Computed substitutions in a nanobody directed at the ribosome-associated translation inhibitor RaiA

The target was the ribosome-associated translation inhibitor RaiA from a Gemmatimonadota bacterium; the chain used may be one domain of it.

Target sequence: MRVQFAARRCSVPDSIRERAEELVGALSRFDGRMSSADVVFEEDKRVQKVEVILHIDGASPVVASAEDGEFRVALDRVVDRAARMLRRARSRASDHKAPSVSSRGDLPE

Starting nanobody sequence: QVQLVETGGGLVQPGGSLRLSCTASGFSGDNTTATWYRQAPGKQRELVAVIIIPIGITNYTDSVRGRFTISRDNTKNMVYLQMNSLKPEDTAVYYCNVDSNKSWGQGTQVTVSS

Every structure and every binding outcome below was computed from models, and none was measured. Residues are numbered sequentially along each chain shown, not by an antibody scheme.

The first variant carried two swaps in the second CDR loop of the binder, isoleucine 55 to asparagine and isoleucine 57 to phenylalanine. Together they were predicted to impair binding severely, and the template stayed as it was. In the template, binder Ile55 lay against target Asp76, Val79 and Asp80, while binder Ile57 lay against target Phe30 and Ala83. The model gave no reliable placement for the variant, so its new contacts could not be read. Asparagine is more polar than isoleucine and phenylalanine is bulkier, and either change may have suited this partly greasy surface poorly; the pair does not show which mattered.

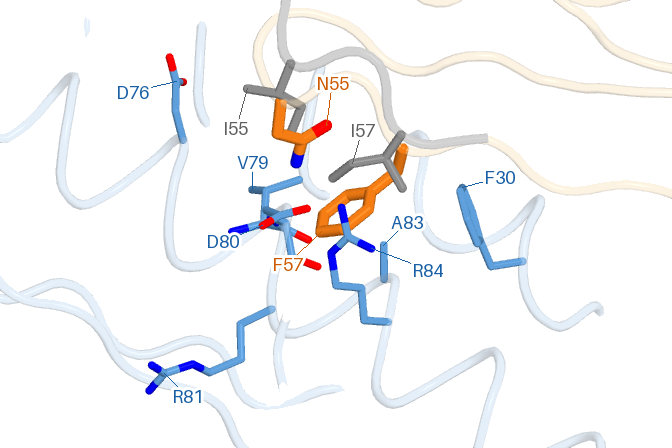
Isoleucine 55 to asparagine and isoleucine 57 to phenylalanine, with the variant laid onto the earlier pose: old side chains gray, new ones orange, and target residues including Phe30, Asp76, Val79 and Ala83 blue. Here and below, any dashes link polar atoms that lie close in one sampled model; only those that persist from model to model count as bonds in the text.

The next variant had one swap, valine 50 to threonine, also in the second CDR loop. Predicted affinity fell sharply, and the swap was not kept. Binder Val50 had rested against target Arg29, but no dependable pose was obtained for Thr50. Threonine is close to valine in size and more polar, so the loss of a purely hydrophobic side chain is a possible reason, though not one the contacts could confirm.

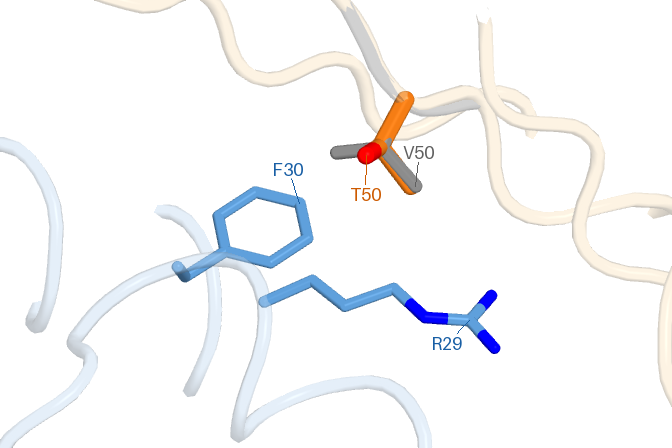
Valine 50 to threonine, laid onto the earlier pose, with target Arg29 and Phe30.

Asparagine 31 to tyrosine, in the first CDR loop, was then combined with isoleucine 57 to asparagine in the second. The pair was computed to be unfavorable, and the template was retained. Binder Asn31 had made no steady contact with the target, whereas binder Ile57 had packed against target Phe30 and Ala83. The variant's pose was too uncertain to interpret. Putting a polar side chain where isoleucine had met Phe30 and Ala83 may have contributed, but the tyrosine was not tested separately.

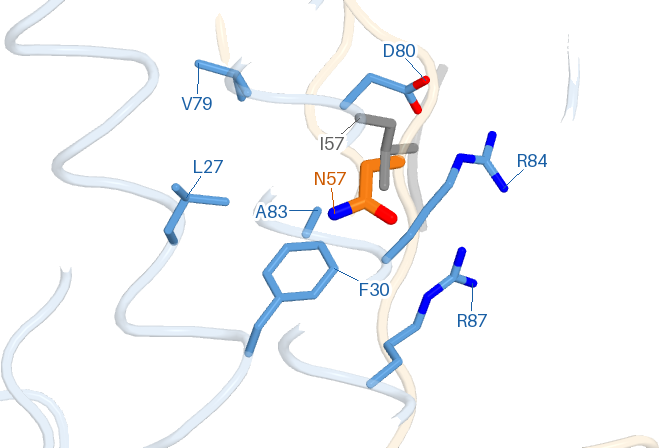
Isoleucine 57 to asparagine, laid onto the earlier pose, with target residues including Phe30, Val79, Asp80 and Ala83.

A single swap in the second CDR loop followed, asparagine 59 to methionine. By the model, this variant was far less likely to bind, and Asn59 was kept. Binder Asn59 had packed against target Phe30. Methionine is longer and more hydrophobic, which might seem suited to a phenylalanine, yet no trustworthy arrangement emerged. The extra length may have been hard to accommodate, but the contacts leave the cause open.

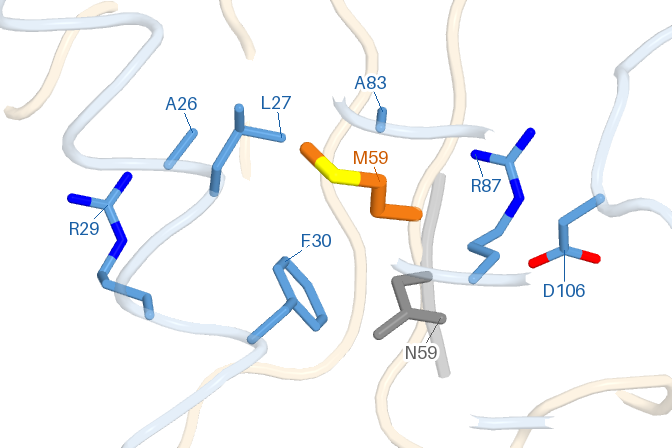
Asparagine 59 to methionine, with target residues including Arg29, Phe30, Ala83 and Arg87.

In the next variant, asparagine 31 to valine was the only swap. It was predicted to improve binding, and Val31 became part of the template. Neither the old nor the new side chain touched the target steadily. The binder's pose shifted, and binder Asp99, in the third CDR loop, now packed against target Glu22. Since both of those residues are normally negatively charged, that contact is an unlikely source of the gain, which the contacts do not explain.

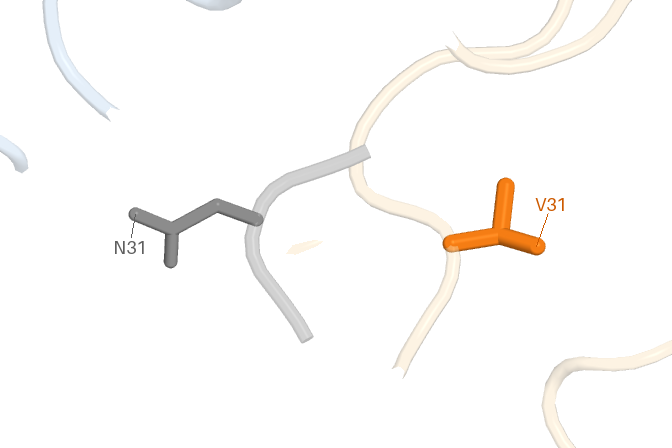
Asparagine 31 to valine, with the old binder laid onto the new pose and no target residue close enough to be drawn.

With Val31 in place, threonine 33 to isoleucine was tried in the first CDR loop. It was computed to be unfavorable, and Thr33 remained. Binder Thr33 had hydrogen-bonded to target Glu22 and packed against it; Ile33 packed against target Glu22 and Ala26 but lost the hydrogen bond. The pose moved as well, costing a salt bridge from binder Asp62 to target Arg90 and a hydrogen bond from binder Ser100 to target Glu22. A likely reason is that isoleucine's hydrocarbon side chain cannot hydrogen-bond to the charged glutamate.

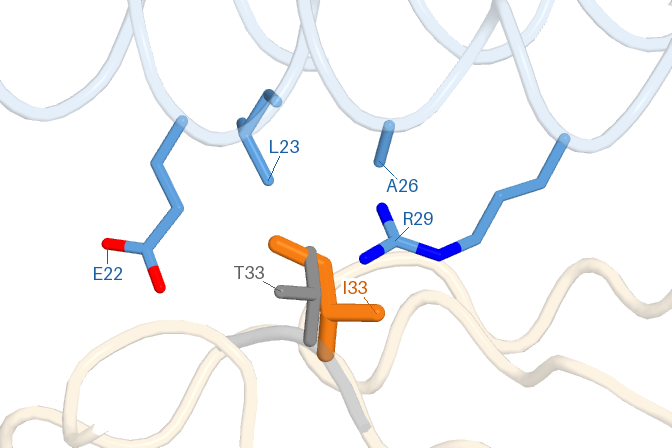
Threonine 33 to isoleucine, with target Glu22, Leu23, Ala26 and Arg29.

Valine 50 to isoleucine adds only one carbon to the side chain, yet predicted affinity fell by a large margin, and the template did not change. Binder Val50 had packed against target Arg29 and Phe30; Ile50 packed against target Ala26 and Arg29 instead. In the shifted pose, binder Thr35 and Ser100 both lost hydrogen bonds to target Arg29, while binder Thr32 gained packing against target Arg19. The added bulk may have pushed the surrounding contacts out of register.

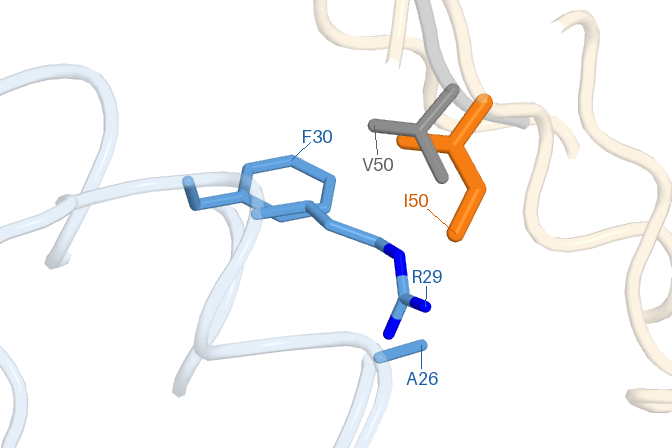
Valine 50 to isoleucine, with target Ala26, Arg29 and Phe30.

Two swaps were then made together: threonine 58 to alanine in the second CDR loop and aspartate 99 to asparagine in the third. The pair was predicted to improve binding, and both were carried forward. At position 58, the old and new side chains alike made only light contact with target Phe30 and Arg87. At position 99, the binder's aspartate had crowded target Glu22, whereas Asn99 touched it only lightly. Removing a like-charge clash is a plausible reason, although the pair does not separate the two effects. Binder Ile57 also gained packing against target Asp80.

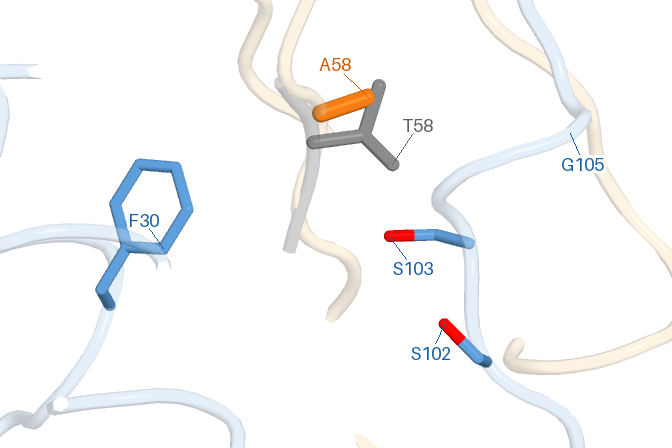
Threonine 58 to alanine, with target Phe30, Ser102, Ser103 and Gly105.

Threonine 33 to lysine put a positive charge facing target Glu22. The variant was much less likely to bind, by the model, so Thr33 was kept. Its hydrogen bond and packing to Glu22 had been clear in the template, but no dependable pose was found with Lys33. Opposite charge alone evidently did not secure a good prediction here; the greater length of lysine may have been a problem.

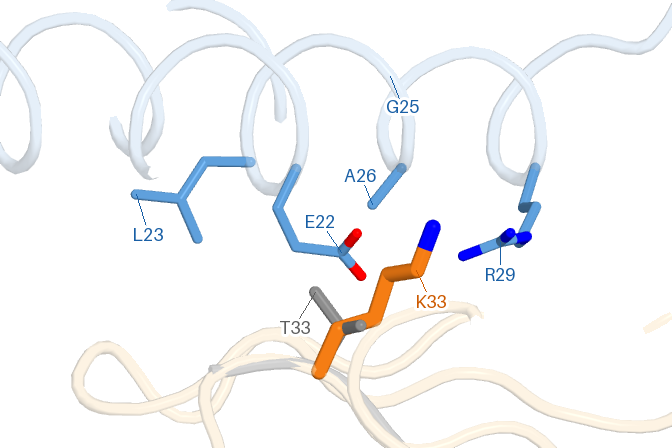
Threonine 33 to lysine, laid onto the earlier pose, with target residues including Glu22, Ala26 and Arg29.

The following variant joined threonine 35 to valine, in the first CDR loop, with alanine 58 to leucine, in the second. The combination was computed to be highly unfavorable and was dropped. In the template, binder Thr35 had lightly touched target Arg29, and binder Ala58 had done the same with target Phe30 and Arg87. No reliable pose was available for the variant. Leucine is much bulkier than alanine, and valine lacks threonine's hydroxyl; either could have contributed.

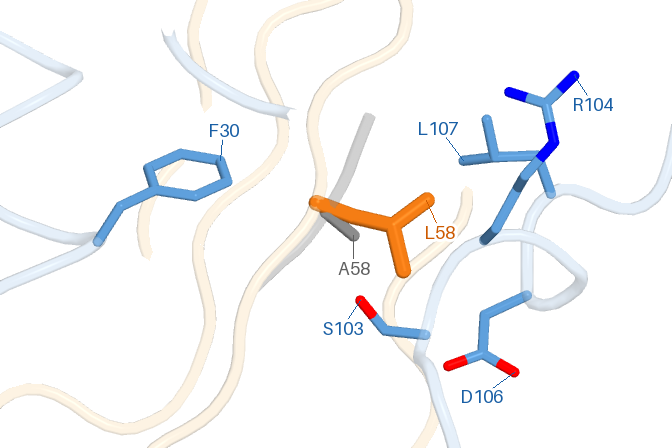
Alanine 58 to leucine, laid onto the earlier pose, with target residues including Phe30, Ser103, Arg104 and Leu107.

Valine 50 to threonine returned on the newer template, now alongside glycine 56 to valine in the same loop. Predicted affinity was essentially unchanged, and the template was left alone. Like Val50, Thr50 packed against target Arg29 and Phe30, and neither residue 56 side chain made steady contact. A shift in pose cost binder Ile57 its packing against target Asp80. The preserved contacts at position 50 fit the neutral result, but whether Val56 or the altered background made threonine tolerable remains unknown.

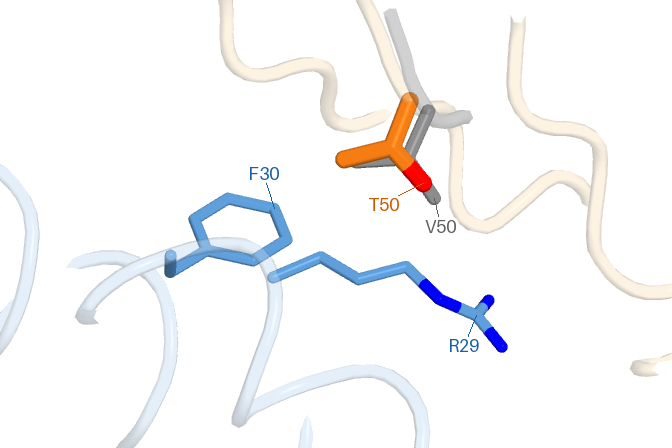
Valine 50 to threonine, with target Arg29 and Phe30.

Threonine 33 to glycine removed the side chain facing target Glu22. It was predicted to impair binding, and Thr33 stayed. The hydrogen bond and packing to Glu22 vanished, leaving Gly33 with only a slight contact to target Ala26. Binder Thr35 gained packing on target Arg29, and the backbone of binder Ala58 gained a hydrogen bond to target Arg87, but binder Asn59 lost its hydrogen bond to the backbone of Arg29. Glycine has no side chain with which to replace threonine's contacts, a probable reason for the decline.

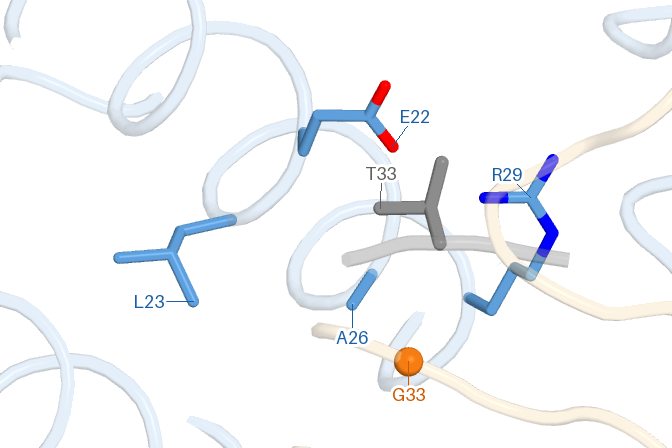
Threonine 33 to glycine, with target Glu22, Leu23, Ala26 and Arg29.

Isoleucine 55 to leucine was paired with asparagine 99 to lysine. The model saw no meaningful change in binding, and neither swap was adopted. Leu55 kept packing against target Asp80 but lost contact with Asp76 and Val79, while Lys99 packed against target Glu22. Binder Asp30 gained a salt bridge to target Arg19, yet binder Thr33 lost its contacts with Glu22. Gains and losses may have offset each other.

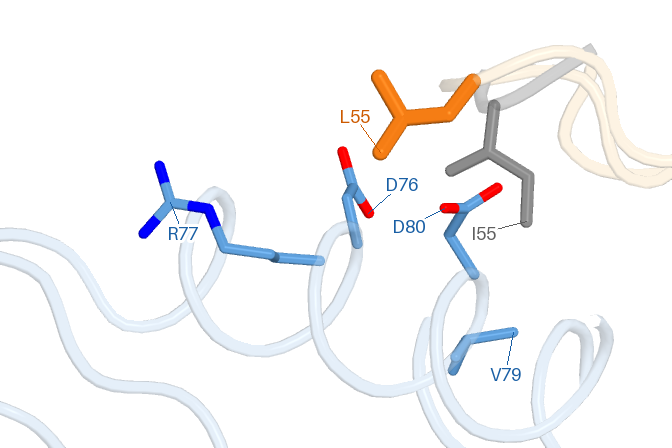
Isoleucine 55 to leucine, with target Asp76, Arg77, Val79 and Asp80.

The next pair was isoleucine 55 to lysine and isoleucine 57 to alanine. Together they were computed to be strongly unfavorable, and both isoleucines were retained. The binder settled in a different pose, where Lys55 hydrogen-bonded to target Gln4 and Ala57 had no steady contact. In the template, Ile57 had packed against target Phe30, Asp80, Ala83, Arg84 and Arg87. Loss of hydrophobic bulk is a reasonable explanation, shared between the two positions.

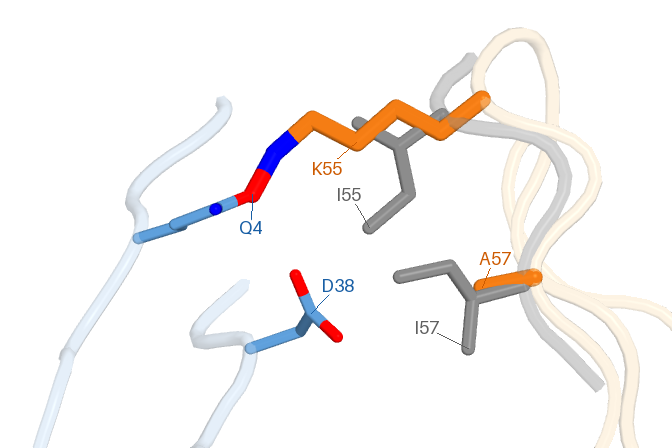
Isoleucine 55 to lysine and isoleucine 57 to alanine, with the old binder laid onto the new pose and target Gln4 and Asp38 drawn.

Serine 100 to glycine, in the third CDR loop, was predicted to impair binding and was not kept. Binder Ser100 had hydrogen-bonded to target Glu22 and Arg29, with its backbone also bonding to Glu22. Gly100 only grazed those two residues. New contacts from binder Pro54 to target Arg19 and from the Ala58 backbone to target Arg87 did not compensate. The missing hydroxyl probably mattered.

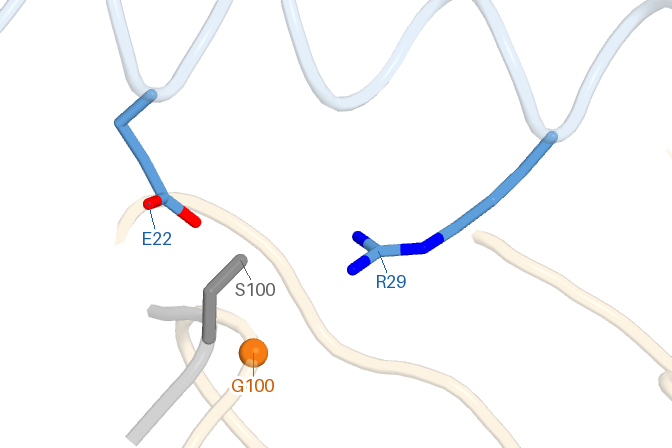
Serine 100 to glycine, with target Glu22 and Arg29.

Alanine 58 to serine then accompanied serine 100 to tyrosine. This variant was less likely to bind, by the model, and the template held. Tyr100 packed against target Gly25, Ala26 and Arg29, and its side chain hydrogen-bonded to the backbone of Gly25 and Ala26. The backbone of Ser58 hydrogen-bonded to target Arg87. However, Ser100's bonds to Glu22 and Arg29 were gone, as were Thr33's contacts with Glu22. The larger tyrosine may have displaced this polar network, though the serine at 58 cannot be excluded.

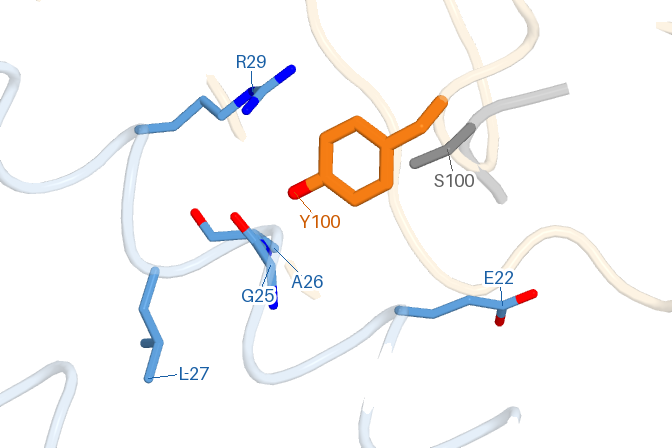
Serine 100 to tyrosine, with target residues including Glu22, Gly25, Ala26 and Arg29.

Isoleucine 57 to arginine was tested alone. Predicted affinity dropped steeply, and Ile57 was kept. The binder adopted a different pose, in which Arg57 formed a salt bridge with target Asp38 and a hydrogen bond to target Gln4. The template's packing around Phe30 and Ala83 was lost. A long, charged side chain is a poor substitute for isoleucine against those hydrophobic residues, which probably explains the result.

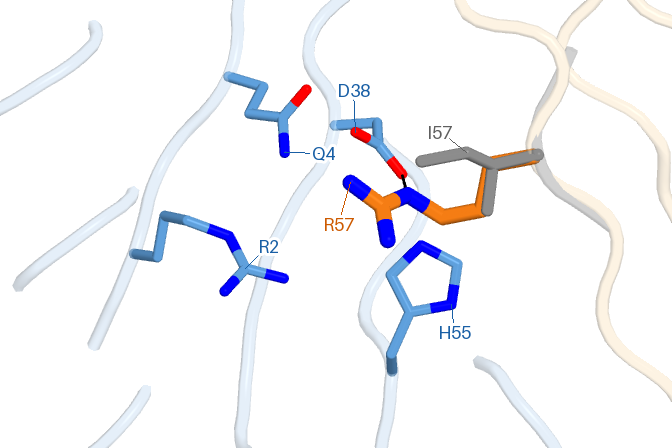
Isoleucine 57 to arginine, with the old binder laid onto the new pose and target Arg2, Gln4, Asp38 and His55 drawn.

Threonine 32 to leucine, in the first CDR loop, was predicted to improve binding and joined the template. Binder Thr32 had made only light contact with target Arg19, Glu22 and Leu23; Leu32 packed firmly against Arg19 and Glu22 after a small shift in pose. Leucine's larger side chain probably covered more of the hydrocarbon portions of those two residues.

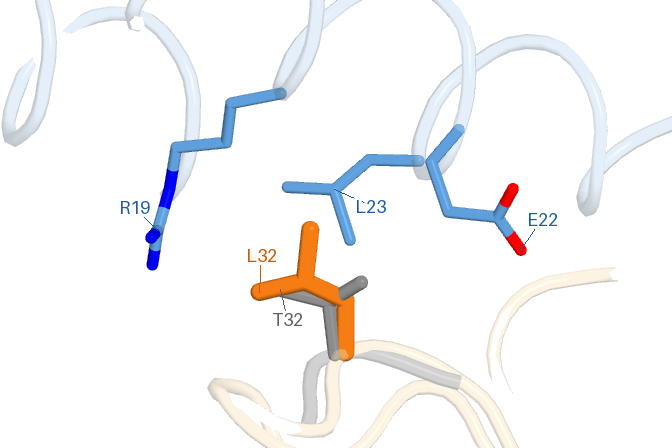
Threonine 32 to leucine, with target Arg19, Glu22 and Leu23.

The best design overall therefore combined Val31, Leu32, Ala58 and Asn99, and by the model it was far more likely to bind than the starting nanobody.

Final nanobody sequence: QVQLVETGGGLVQPGGSLRLSCTASGFSGDVLTATWYRQAPGKQRELVAVIIIPIGIANYTDSVRGRFTISRDNTKNMVYLQMNSLKPEDTAVYYCNVNSNKSWGQGTQVTVSS

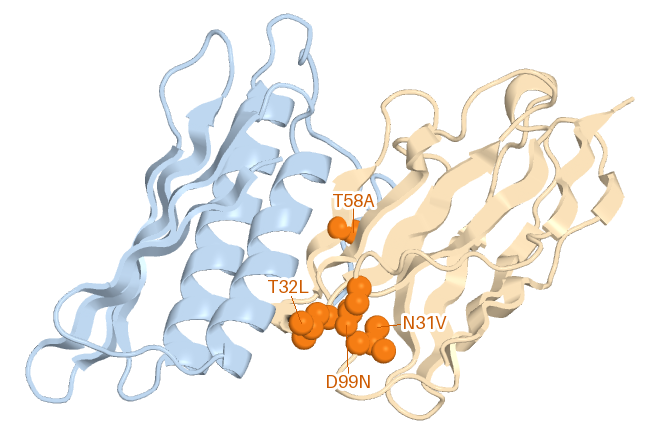
The whole final complex, with the target pale blue, the binder pale orange, and the side chains that differ from the start shown as orange spheres.

The predictions favor a binder that sets a hydrophobic second CDR loop against the target's helices and frames it with small polar groups. Binder position 57 called for isoleucine, which reached target Phe30, Ala83 and neighboring residues. Arginine failed there alone, and phenylalanine, asparagine and alanine fared badly in pairs. Position 55 also favored a hydrophobic side chain near target Val79: leucine was tolerated in a pair, while asparagine and lysine appeared only in losing pairs. At position 50, valine was the safest choice; isoleucine was unfavorable, and threonine's effect depended on its context.

Around target Glu22 and Arg29, small hydrogen-bonding side chains did best. Threonine at binder position 33 outperformed isoleucine, lysine and glycine, and serine at 100 outperformed glycine, and tyrosine when paired. Asparagine at 59 was preferable to methionine. Leucine at 32 added useful packing beside Arg19 and Glu22, and valine at 31 helped for reasons the contacts do not reveal. Small alanine at 58 and uncharged asparagine at 99 were favorable together, so their separate contributions remain uncertain. The main things to avoid are polar or charged replacements at 57, added bulk at 50, loss of the hydrogen-bonding side chains at 33 and 100, and, more tentatively, a negative charge facing Glu22.